The surface this nanobody covered was mostly helical, with a mix of nonpolar and polar side chains and an acidic patch along one edge. It belonged to a muconolactone isomerase domain-containing protein from a Chloroflexota bacterium. Every complex described here was modeled, and every binding outcome was a prediction rather than a measurement.

Target sequence: MMLFLVIATPQPARPSDVVVQRRKMWPWAQNILDLGHARSFYGRPGRGMAAVWDVEDNQMLHSYLNQQSEIMPANFQIFPMIDMDVDFVN

Starting nanobody: QVQLQESGGGLVQAGGSLRLSCAASGSISNFIYMGWYRQAPGKEREFVAAITSRGSTRYADSVKGRFTISRDNAKNTVYLQMNSLKPEDTAVYYCAVLLPDSTPDPYWGQGTQVTVSS

Modelled complex:
């Protein structure tokens, strides 16, 4: 499994113009959490999302981010991560 | 373009077992996951179990240790072995397949009824 922090910045839009898309995002995200392919989803003040993804490979992340953009078009910043093991010794 | 055929549902006594099958037809050479969801009367559809194309499995907490998802060598059929069944497992069970296209919705089967009597 691979960890990614992904910061989603949706294309500019009036909040009132994207209510339906915003409502679709929650059930989609909840299913991904249930599958264990993400650890968390957070809303960003203003607009947007931040999420910690836990996926098998880059292709799985790519497919999910395409789905997210299909619901709400966005730019993504993608940061590969590792779990910090507090037991590591120099 | 993907069709899912479910089988194996039925009536069973509490503590019993059932095995559900879902055969996928059409072209599914690559998928994100195949899995099972269930919906009891008056409740929302809920996740039960899934298996990825690489063979990784996930289970809802309510079924862990009792249910096992697997798939055959052809990768087009998925099974749900349900052991130690409880009346609260009574639901319509749906097979789902999520493909790696840009569509966020999975393909759904027609559902198969599982009824566990006390």
């Amino acid at each position: 499994m691979m960890l990614f922090l992904v910061i989603a910045t949706p294309q500019p839009a009036r909040p009132s113009d994207v209510v339906v898309q915003r409502r679709k995002m929650w059930p989609w995200a909840q299913n991904i959490l249930d599958l264990g392919h993400a650890r968390s989803f957070y809303g960003r003040p203003g607009r947007g999302m931040a999420a910690v993804w836990d996926v098998e490979d880059n292709q799985m992340l790519h497919s999910y981010l395409n789905q997210q953009s299909e619901i709400m078009p966005a730019n993504f910043q993608i940061f590969p991560m590792i779990d910090m093991d507090v037991d590591f010794v120099n | 373009q993907v069709q899912l055929q479910e089988s194996g549902g039925g009536l069973v006594q509490a503590g019993g077992s059932l095995r559900l099958s879902c055969a996928a037809s059409g072209s599914i050479s690559n998928f994100i996951y195949m899995g099972w969801y269930r919906q009891a009367p008056g409740k929302e559809r809920e996740f039960v179990a899934a298996i990825t194309s690489r063979g990784s499995t996930r289970y809802a907490d309510s079924v862990k240790g009792r249910f096992t998802i697997s798939r055959d060598n052809a990768k087009n059929t998925v099974y749900l072995q349900m052991n130690s069944l409880k009346p609260e497992d009574t639901a319509v069970y749906y097979c789902a397949v999520l493909l790696p296209d840009s569509t966020p919705d999975p393909y759904w089967g027609q559902g198969t009824q599982v009824t566990v009597s006390s």

Residues are numbered sequentially along each chain, without an antibody numbering scheme. At the start, the binder's CDR1 and framework met target residues around Leu35 and Tyr64, CDR2 faced the acidic Glu56 and Asp57, and CDR3 followed the helix bearing Gln67. Each candidate made substitutions in the best design so far.

## Candidate 1: Arg58Lys

Arg58, in the binder's CDR2, rested against the target's Leu35. The Arg58Lys variant's predicted affinity was maintained, and the starting design stayed in place. Lysine touched the same leucine, probably because both side chains have a long hydrocarbon stem.

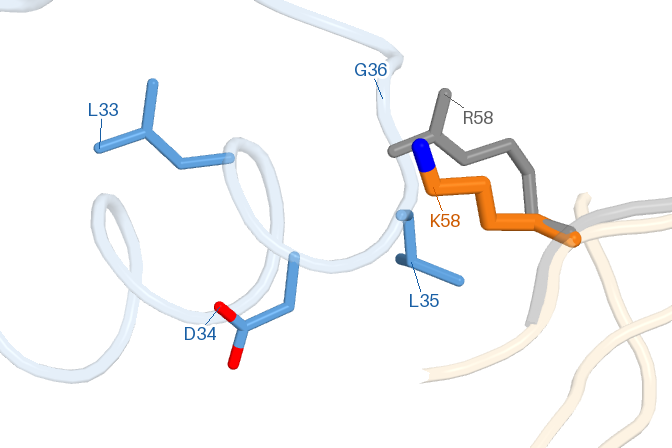
Arg58Lys beside target Asp34 and Leu35, with the old side chain in gray, the new one in orange and the target's residues in blue. Throughout, dashed lines are the polar contacts of just the one model drawn; the text goes by what most predictions agree on, which may be fewer bonds.

## Candidate 2: Pro104Leu

Pro104, in CDR3, lay against the target's Gln67 and Ile71. With leucine there, predicted affinity decreased. Leu104 still touched Ile71 and made a backbone hydrogen bond to Gln67, but no longer packed against it. Proline's rigid ring may have helped shape the loop.

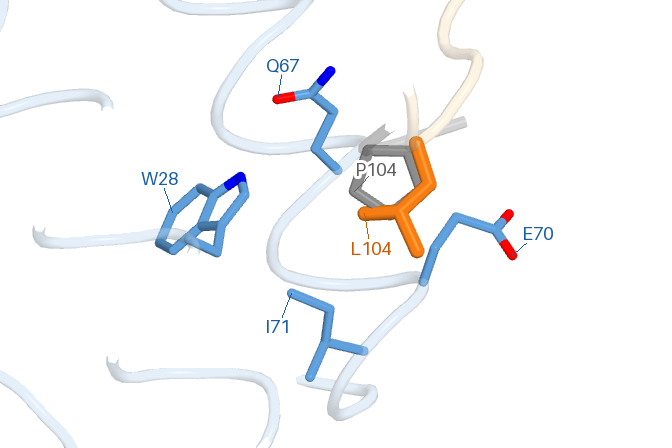
Pro104Leu with target Gln67, Glu70 and Ile71.

## Candidate 3: Pro100Leu

Another CDR3 proline, Pro100, hydrogen-bonded through its backbone to the target's Ser63. Pro100Leu was a gain for predicted binding and became the best design so far. Leucine reached target Gln59, binder Ser102 met target Asn66, and the backbone bond to target Gln67 passed from binder Thr103 to Asp101. The longer side chain and freer backbone probably let the loop settle better along the helix.

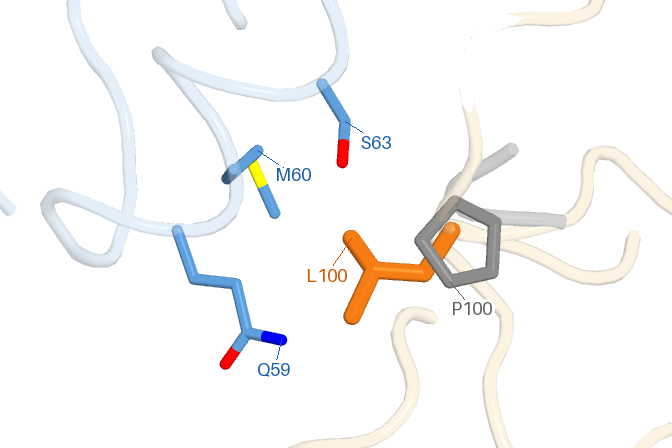
Pro100Leu with target Gln59, Met60 and Ser63.

## Candidate 4: Tyr33Phe/Ala50Val

Tyr33, in CDR1, hydrogen-bonded to the target's Asn31 and leaned on Leu35, which Ala50 in CDR2 only grazed. The double variant's predicted affinity decreased. Both new side chains touched Leu35, but phenylalanine lacks the hydroxyl needed for the Asn31 bond. That loss was a plausible cause, although valine could also have contributed.

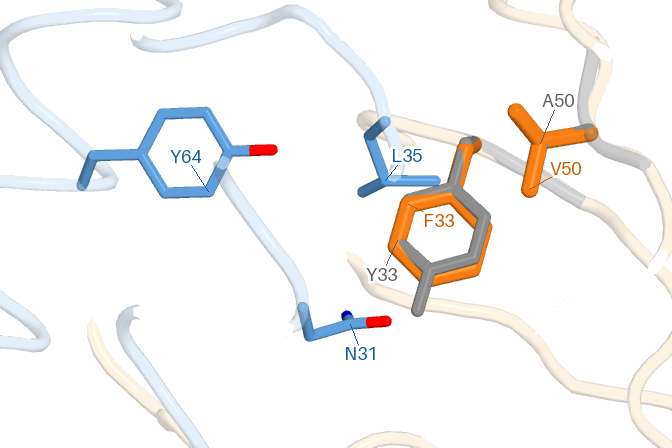
Tyr33Phe/Ala50Val with target Asn31, Leu35 and Tyr64.

## Candidate 5: Thr52Asn

Thr52, in CDR2, both packed against and hydrogen-bonded to the target's Glu56. As a result of Thr52Asn, computed affinity fell sharply. Asparagine kept the bond but not the packing. Binder Arg54 gained a salt bridge to Glu56, while binder Ser56 lost its bond to that glutamate and Ile32 left target Met60. Threonine's compact, branched shape apparently mattered as well as its polarity.

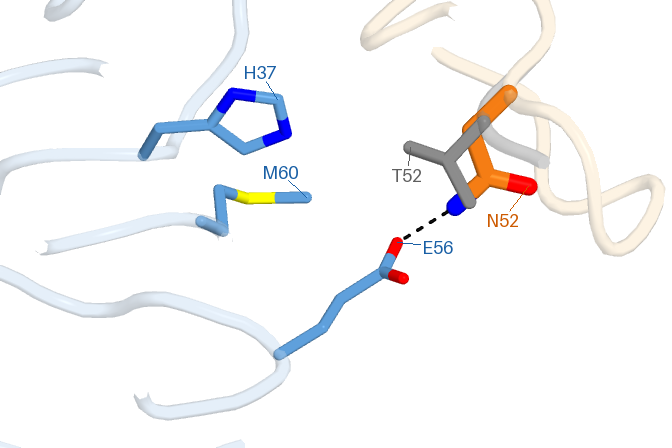
Thr52Asn with target His37, Glu56 and Met60.

## Candidate 6: Ile32Met/Arg58Phe

Ile32, in CDR1, sat against the target's Met60 and Tyr64, and Arg58 against its Leu35. The pair was a large loss for predicted binding. Methionine kept both partners, and phenylalanine added target Met1 and His37, although binder Asp101 lost its bond to target Gln67. These contacts did not explain so large a drop, and neither substitution was tested alone.

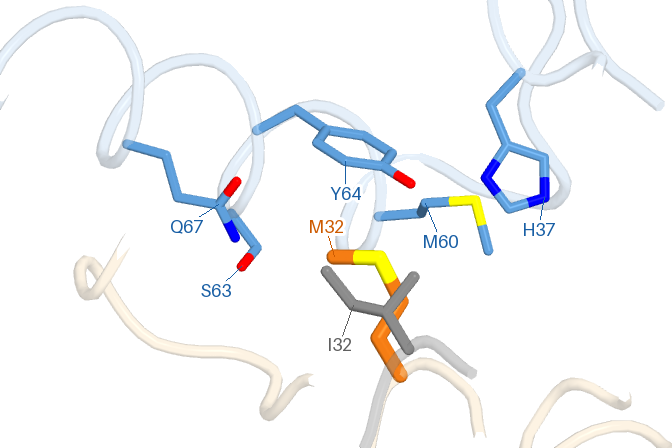
Ile32Met with target Met60, Ser63 and Tyr64.

## Candidate 7: Ser56Gly/Ser102Arg

Binder Ser56, in CDR2, hydrogen-bonded to the target's Glu56, while Ser102 in CDR3 touched Asn66. This variant's predicted affinity was about the same, and it was not kept. Glycine gave up the hydrogen bond, while arginine retained Asn66 and formed a salt bridge with target Glu70. The effects may have canceled, or both may have been small.

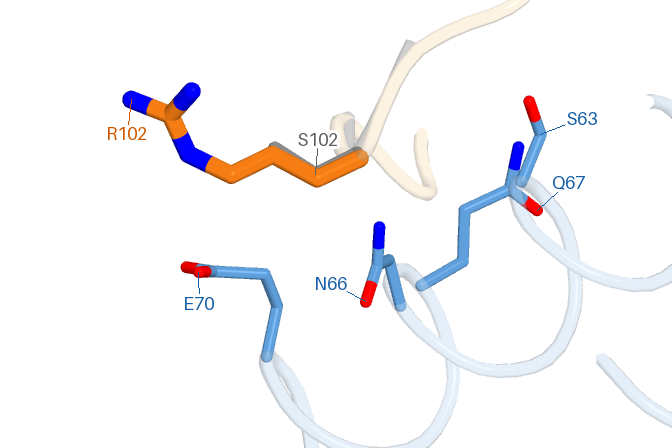
Ser102Arg with target Asn66, Gln67 and Glu70.

## Candidate 8: Arg54Lys/Asp101Glu

Binder Arg54, in CDR2, lay across the target's Glu56 and Asp57, forming a salt bridge with the latter. Asp101's backbone bonded to target Gln67. With both replaced, modeled affinity decreased. Lysine kept the salt bridge but packed only on Glu56, glutamate found no stable partner, and binder Ser56 lost its hydrogen bond. Preserving charge was apparently not enough.

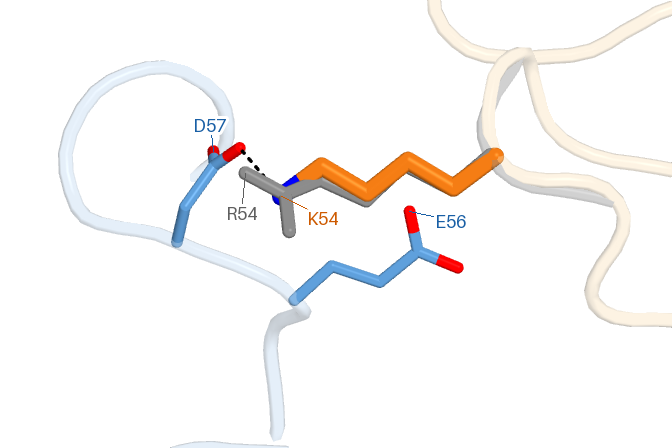
Arg54Lys with target Glu56 and Asp57.

## Candidate 9: Leu98Tyr/Leu99Ser

Both CDR3 leucines brushed the target's Gln67, and Leu98 also grazed Tyr64. Replacing them was a large loss for predicted binding. The complex could not be modeled reliably, leaving the new contacts unknown. One or both leucines may have supported the loop's shape.

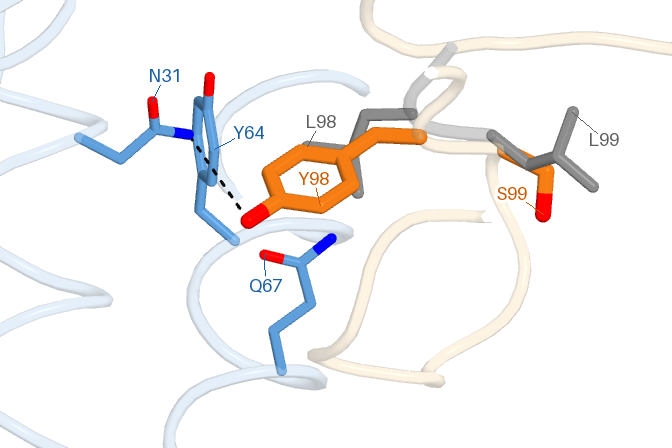
Leu98Tyr/Leu99Ser with target Asn31, Tyr64 and Gln67.

## Candidate 10: Tyr33Leu/Ser102Asn

Binder Tyr33 engaged the target's Asn31 and Leu35, and Ser102 touched its Asn66. The variant's predicted affinity dropped steeply, and again no trustworthy arrangement emerged. Losing tyrosine's ring and hydroxyl seemed the likelier cause, but Ser102Asn could not be excluded.

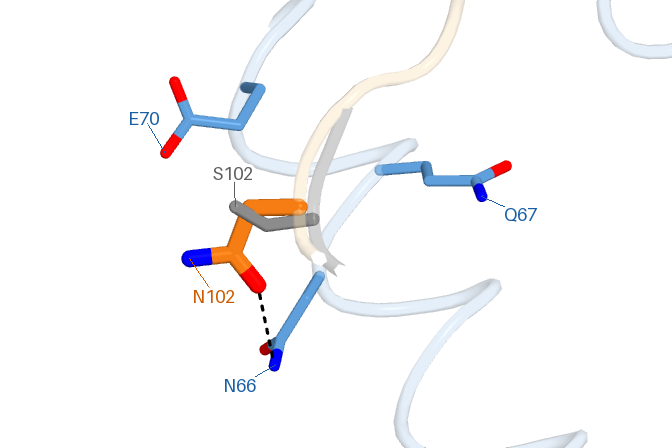
Ser102Asn with target Asn66, Gln67 and Glu70.

## Candidate 11: Ser56Arg/Ser102Gln

These two binder serines contacted the target's Glu56 and Asn66, respectively. As a result of the substitutions, predicted affinity increased, and this became the best design so far.

Arg56 reached target Met1, hydrogen-bonded to the backbone of target Gly36 and Asp54, and formed a salt bridge with that aspartate. Gln102 stayed on Asn66, while binder Tyr33 and Leu98 gained packing on target His37 and Tyr64, respectively. Arginine's reach and multiple hydrogen-bond donors suited this acidic edge, though glutamine may have shared the credit.

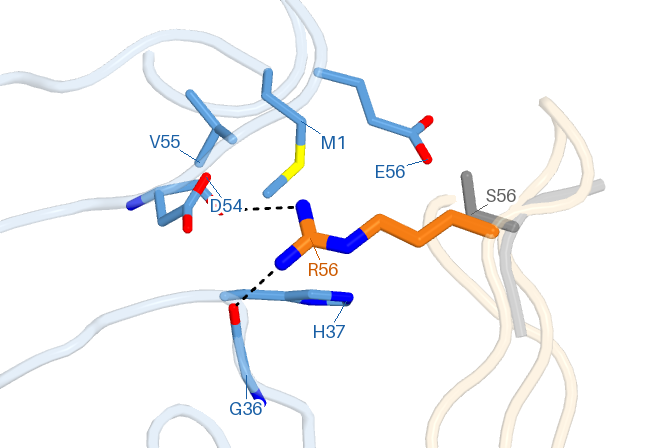
Ser56Arg with target Met1, Gly36, Asp54 and Glu56.

## Candidate 12: Tyr33Asp/Leu98Pro

Binder Tyr33 now touched the target's Asn31, Leu35 and His37, and Leu98 rested on its Tyr64. This pair was a major loss for modeled binding. Aspartate hydrogen-bonded to His37 and Tyr64 but abandoned Asn31 and Leu35, while proline touched Leu35 and bonded through its backbone to target Gln67. Binder Ile32 also left Tyr64, and framework Phe47 left Leu35. The new polar bonds probably could not repay the disrupted nonpolar packing.

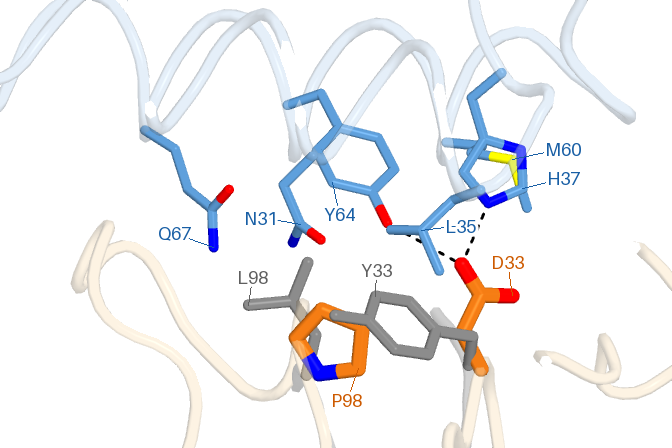
Tyr33Asp/Leu98Pro with target Asn31, Leu35, His37, Tyr64 and Gln67.

## Candidate 13: Arg56Ser/Leu100Asn

Binder Arg56 engaged the target's Met1, Gly36 and Asp54, and Leu100 lay on its Gln59. The variant's predicted affinity decreased greatly. Serine returned to target Glu56, and asparagine bonded to target Ser63. The arginine network and leucine packing vanished together, so either or both could have explained the drop.

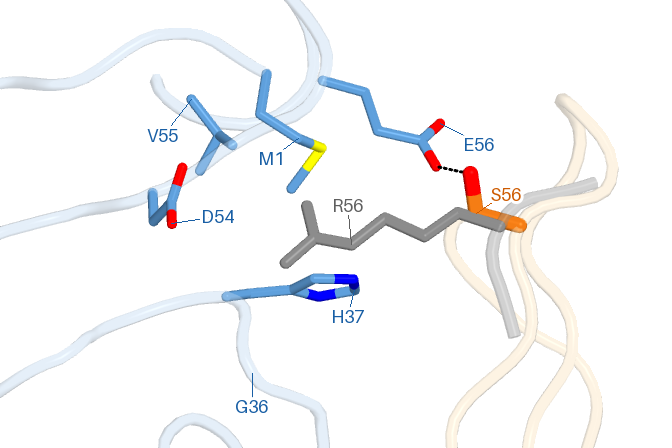
Arg56Ser with target Met1, Gly36, Asp54 and Glu56.

## Candidate 14: Pro104His

Binder Pro104 by now nestled against the target's Gln67, Glu70 and Ile71. With histidine there, expected affinity decreased. The new ring barely reached Gln67. Despite some gains elsewhere, binder Tyr33 lost its bond to target Asn31, and Asp101's backbone switched from Gln67 to target Ser63. As with leucine, removing this proline seemed to disturb the loop's fit.

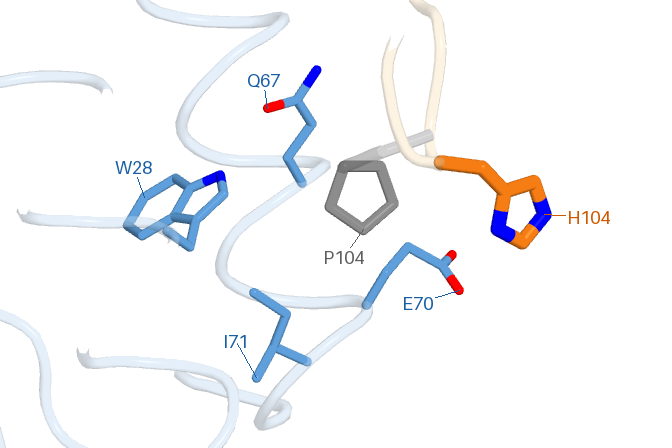
Pro104His with target Gln67, Glu70 and Ile71.

## Candidate 15: Arg54Leu/Pro104Tyr

Binder Arg54 paired with the target's Asp57, and Pro104 touched its Gln67, Glu70 and Ile71. Changing both was a large loss for predicted binding. Leucine packed on target Glu56 but could not form a salt bridge, and tyrosine retained only Gln67. Binder Leu98, Asp101 and Gln102 also lost contacts, suggesting that both CDR2 and CDR3 had suffered.

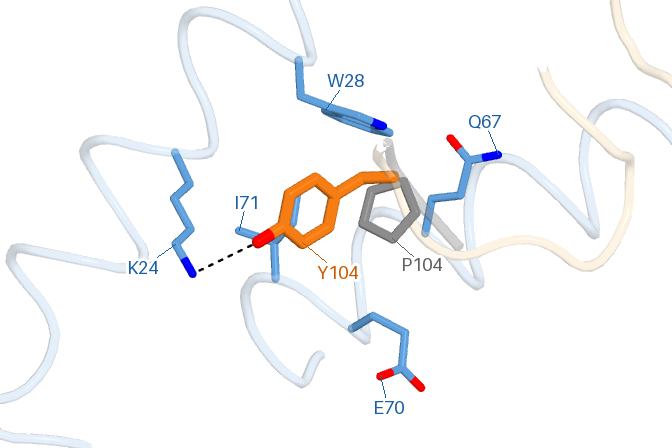
Pro104Tyr with target Trp28, Gln67, Glu70 and Ile71.

## Candidate 16: Ala50Tyr

Binder Ala50 only just reached the target's Leu35. The Ala50Tyr variant's computed affinity plunged. Tyrosine packed against and hydrogen-bonded to both Leu35 (through that residue's backbone) and target His37. However, binder Tyr33 lost its Asn31 bond and His37 contact, and framework Tyr37 lost its packing on target Asn31. The bulky ring probably crowded out better interactions.

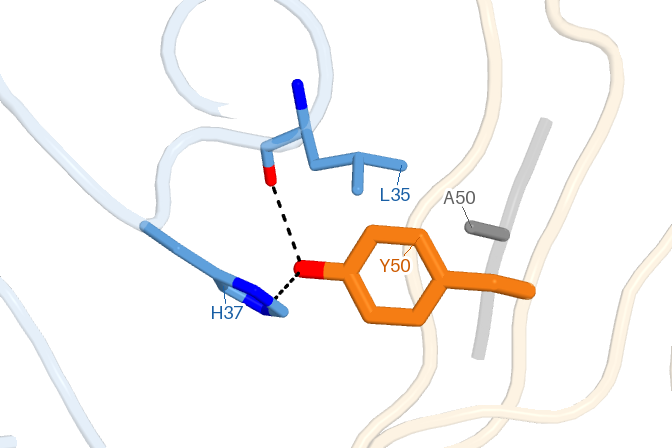
Ala50Tyr with target Leu35 and His37.

## Candidate 17: Arg56His/Asp101His

Binder Arg56 formed its network with the target's Met1, Gly36 and Asp54, while Asp101's backbone bonded to target Gln67. With the two histidines, predicted affinity decreased. His56 kept Met1 and bonded to target Glu56, and His101 bonded to target Ser63. Shorter and mostly uncharged, histidine was probably a poor stand-in for arginine, although the change at 101 may also have mattered.

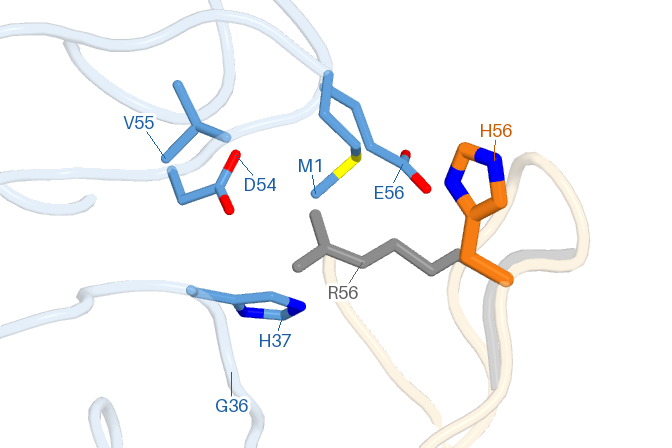
Arg56His with target Met1, Gly36, Asp54 and Glu56.

## What the predictions favored

The best design overall was candidate 11, carrying Ser56Arg/Pro100Leu/Ser102Gln. Its modeled interface was confident, and its predicted binding was far better than that of the starting nanobody.

Final sequence: QVQLQESGGGLVQAGGSLRLSCAASGSISNFIYMGWYRQAPGKEREFVAAITSRGRTRYADSVKGRFTISRDNAKNTVYLQMNSLKPEDTAVYYCAVLLLDQTPDPYWGQGTQVTVSS

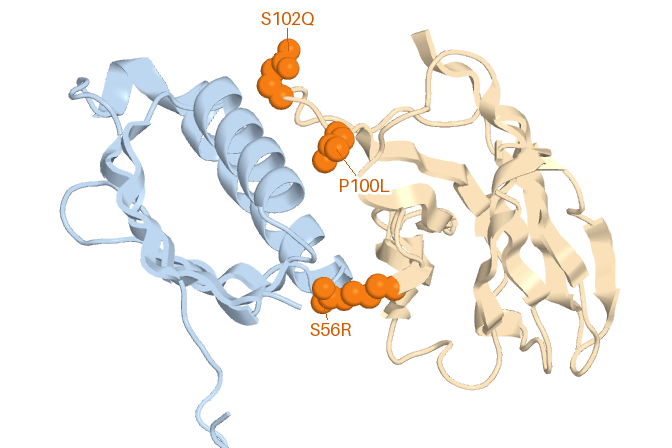
The final complex, with the target in pale blue, the binder in pale orange and the side chains that differ from the start as orange spheres.

Around the target's Asn31 and Leu35, the predictions favored aromatic side chains: binder Tyr33 and Tyr37 supplied hydrogen bonds, Phe47 added packing, and a small Ala50 left them room. On the acidic edge, they favored binder arginines at 54 and 56, facing target Asp57 and Asp54, with compact Thr52 against target Glu56.

Along the target's helix from Gln59 to Ile71, the favored binder had nonpolar Ile32, Leu98 and Leu100, a backbone bond from Asp101, and proline at 104. Several of these preferences rested on paired substitutions and were less certain. Binder position 58 accepted lysine, and 102 appeared to tolerate several polar side chains.

The predictions argued against bulk at binder position 50, asparagine at 52, and replacing Tyr33 or Pro104. Above all, they discouraged adding new contacts at the expense of existing packing.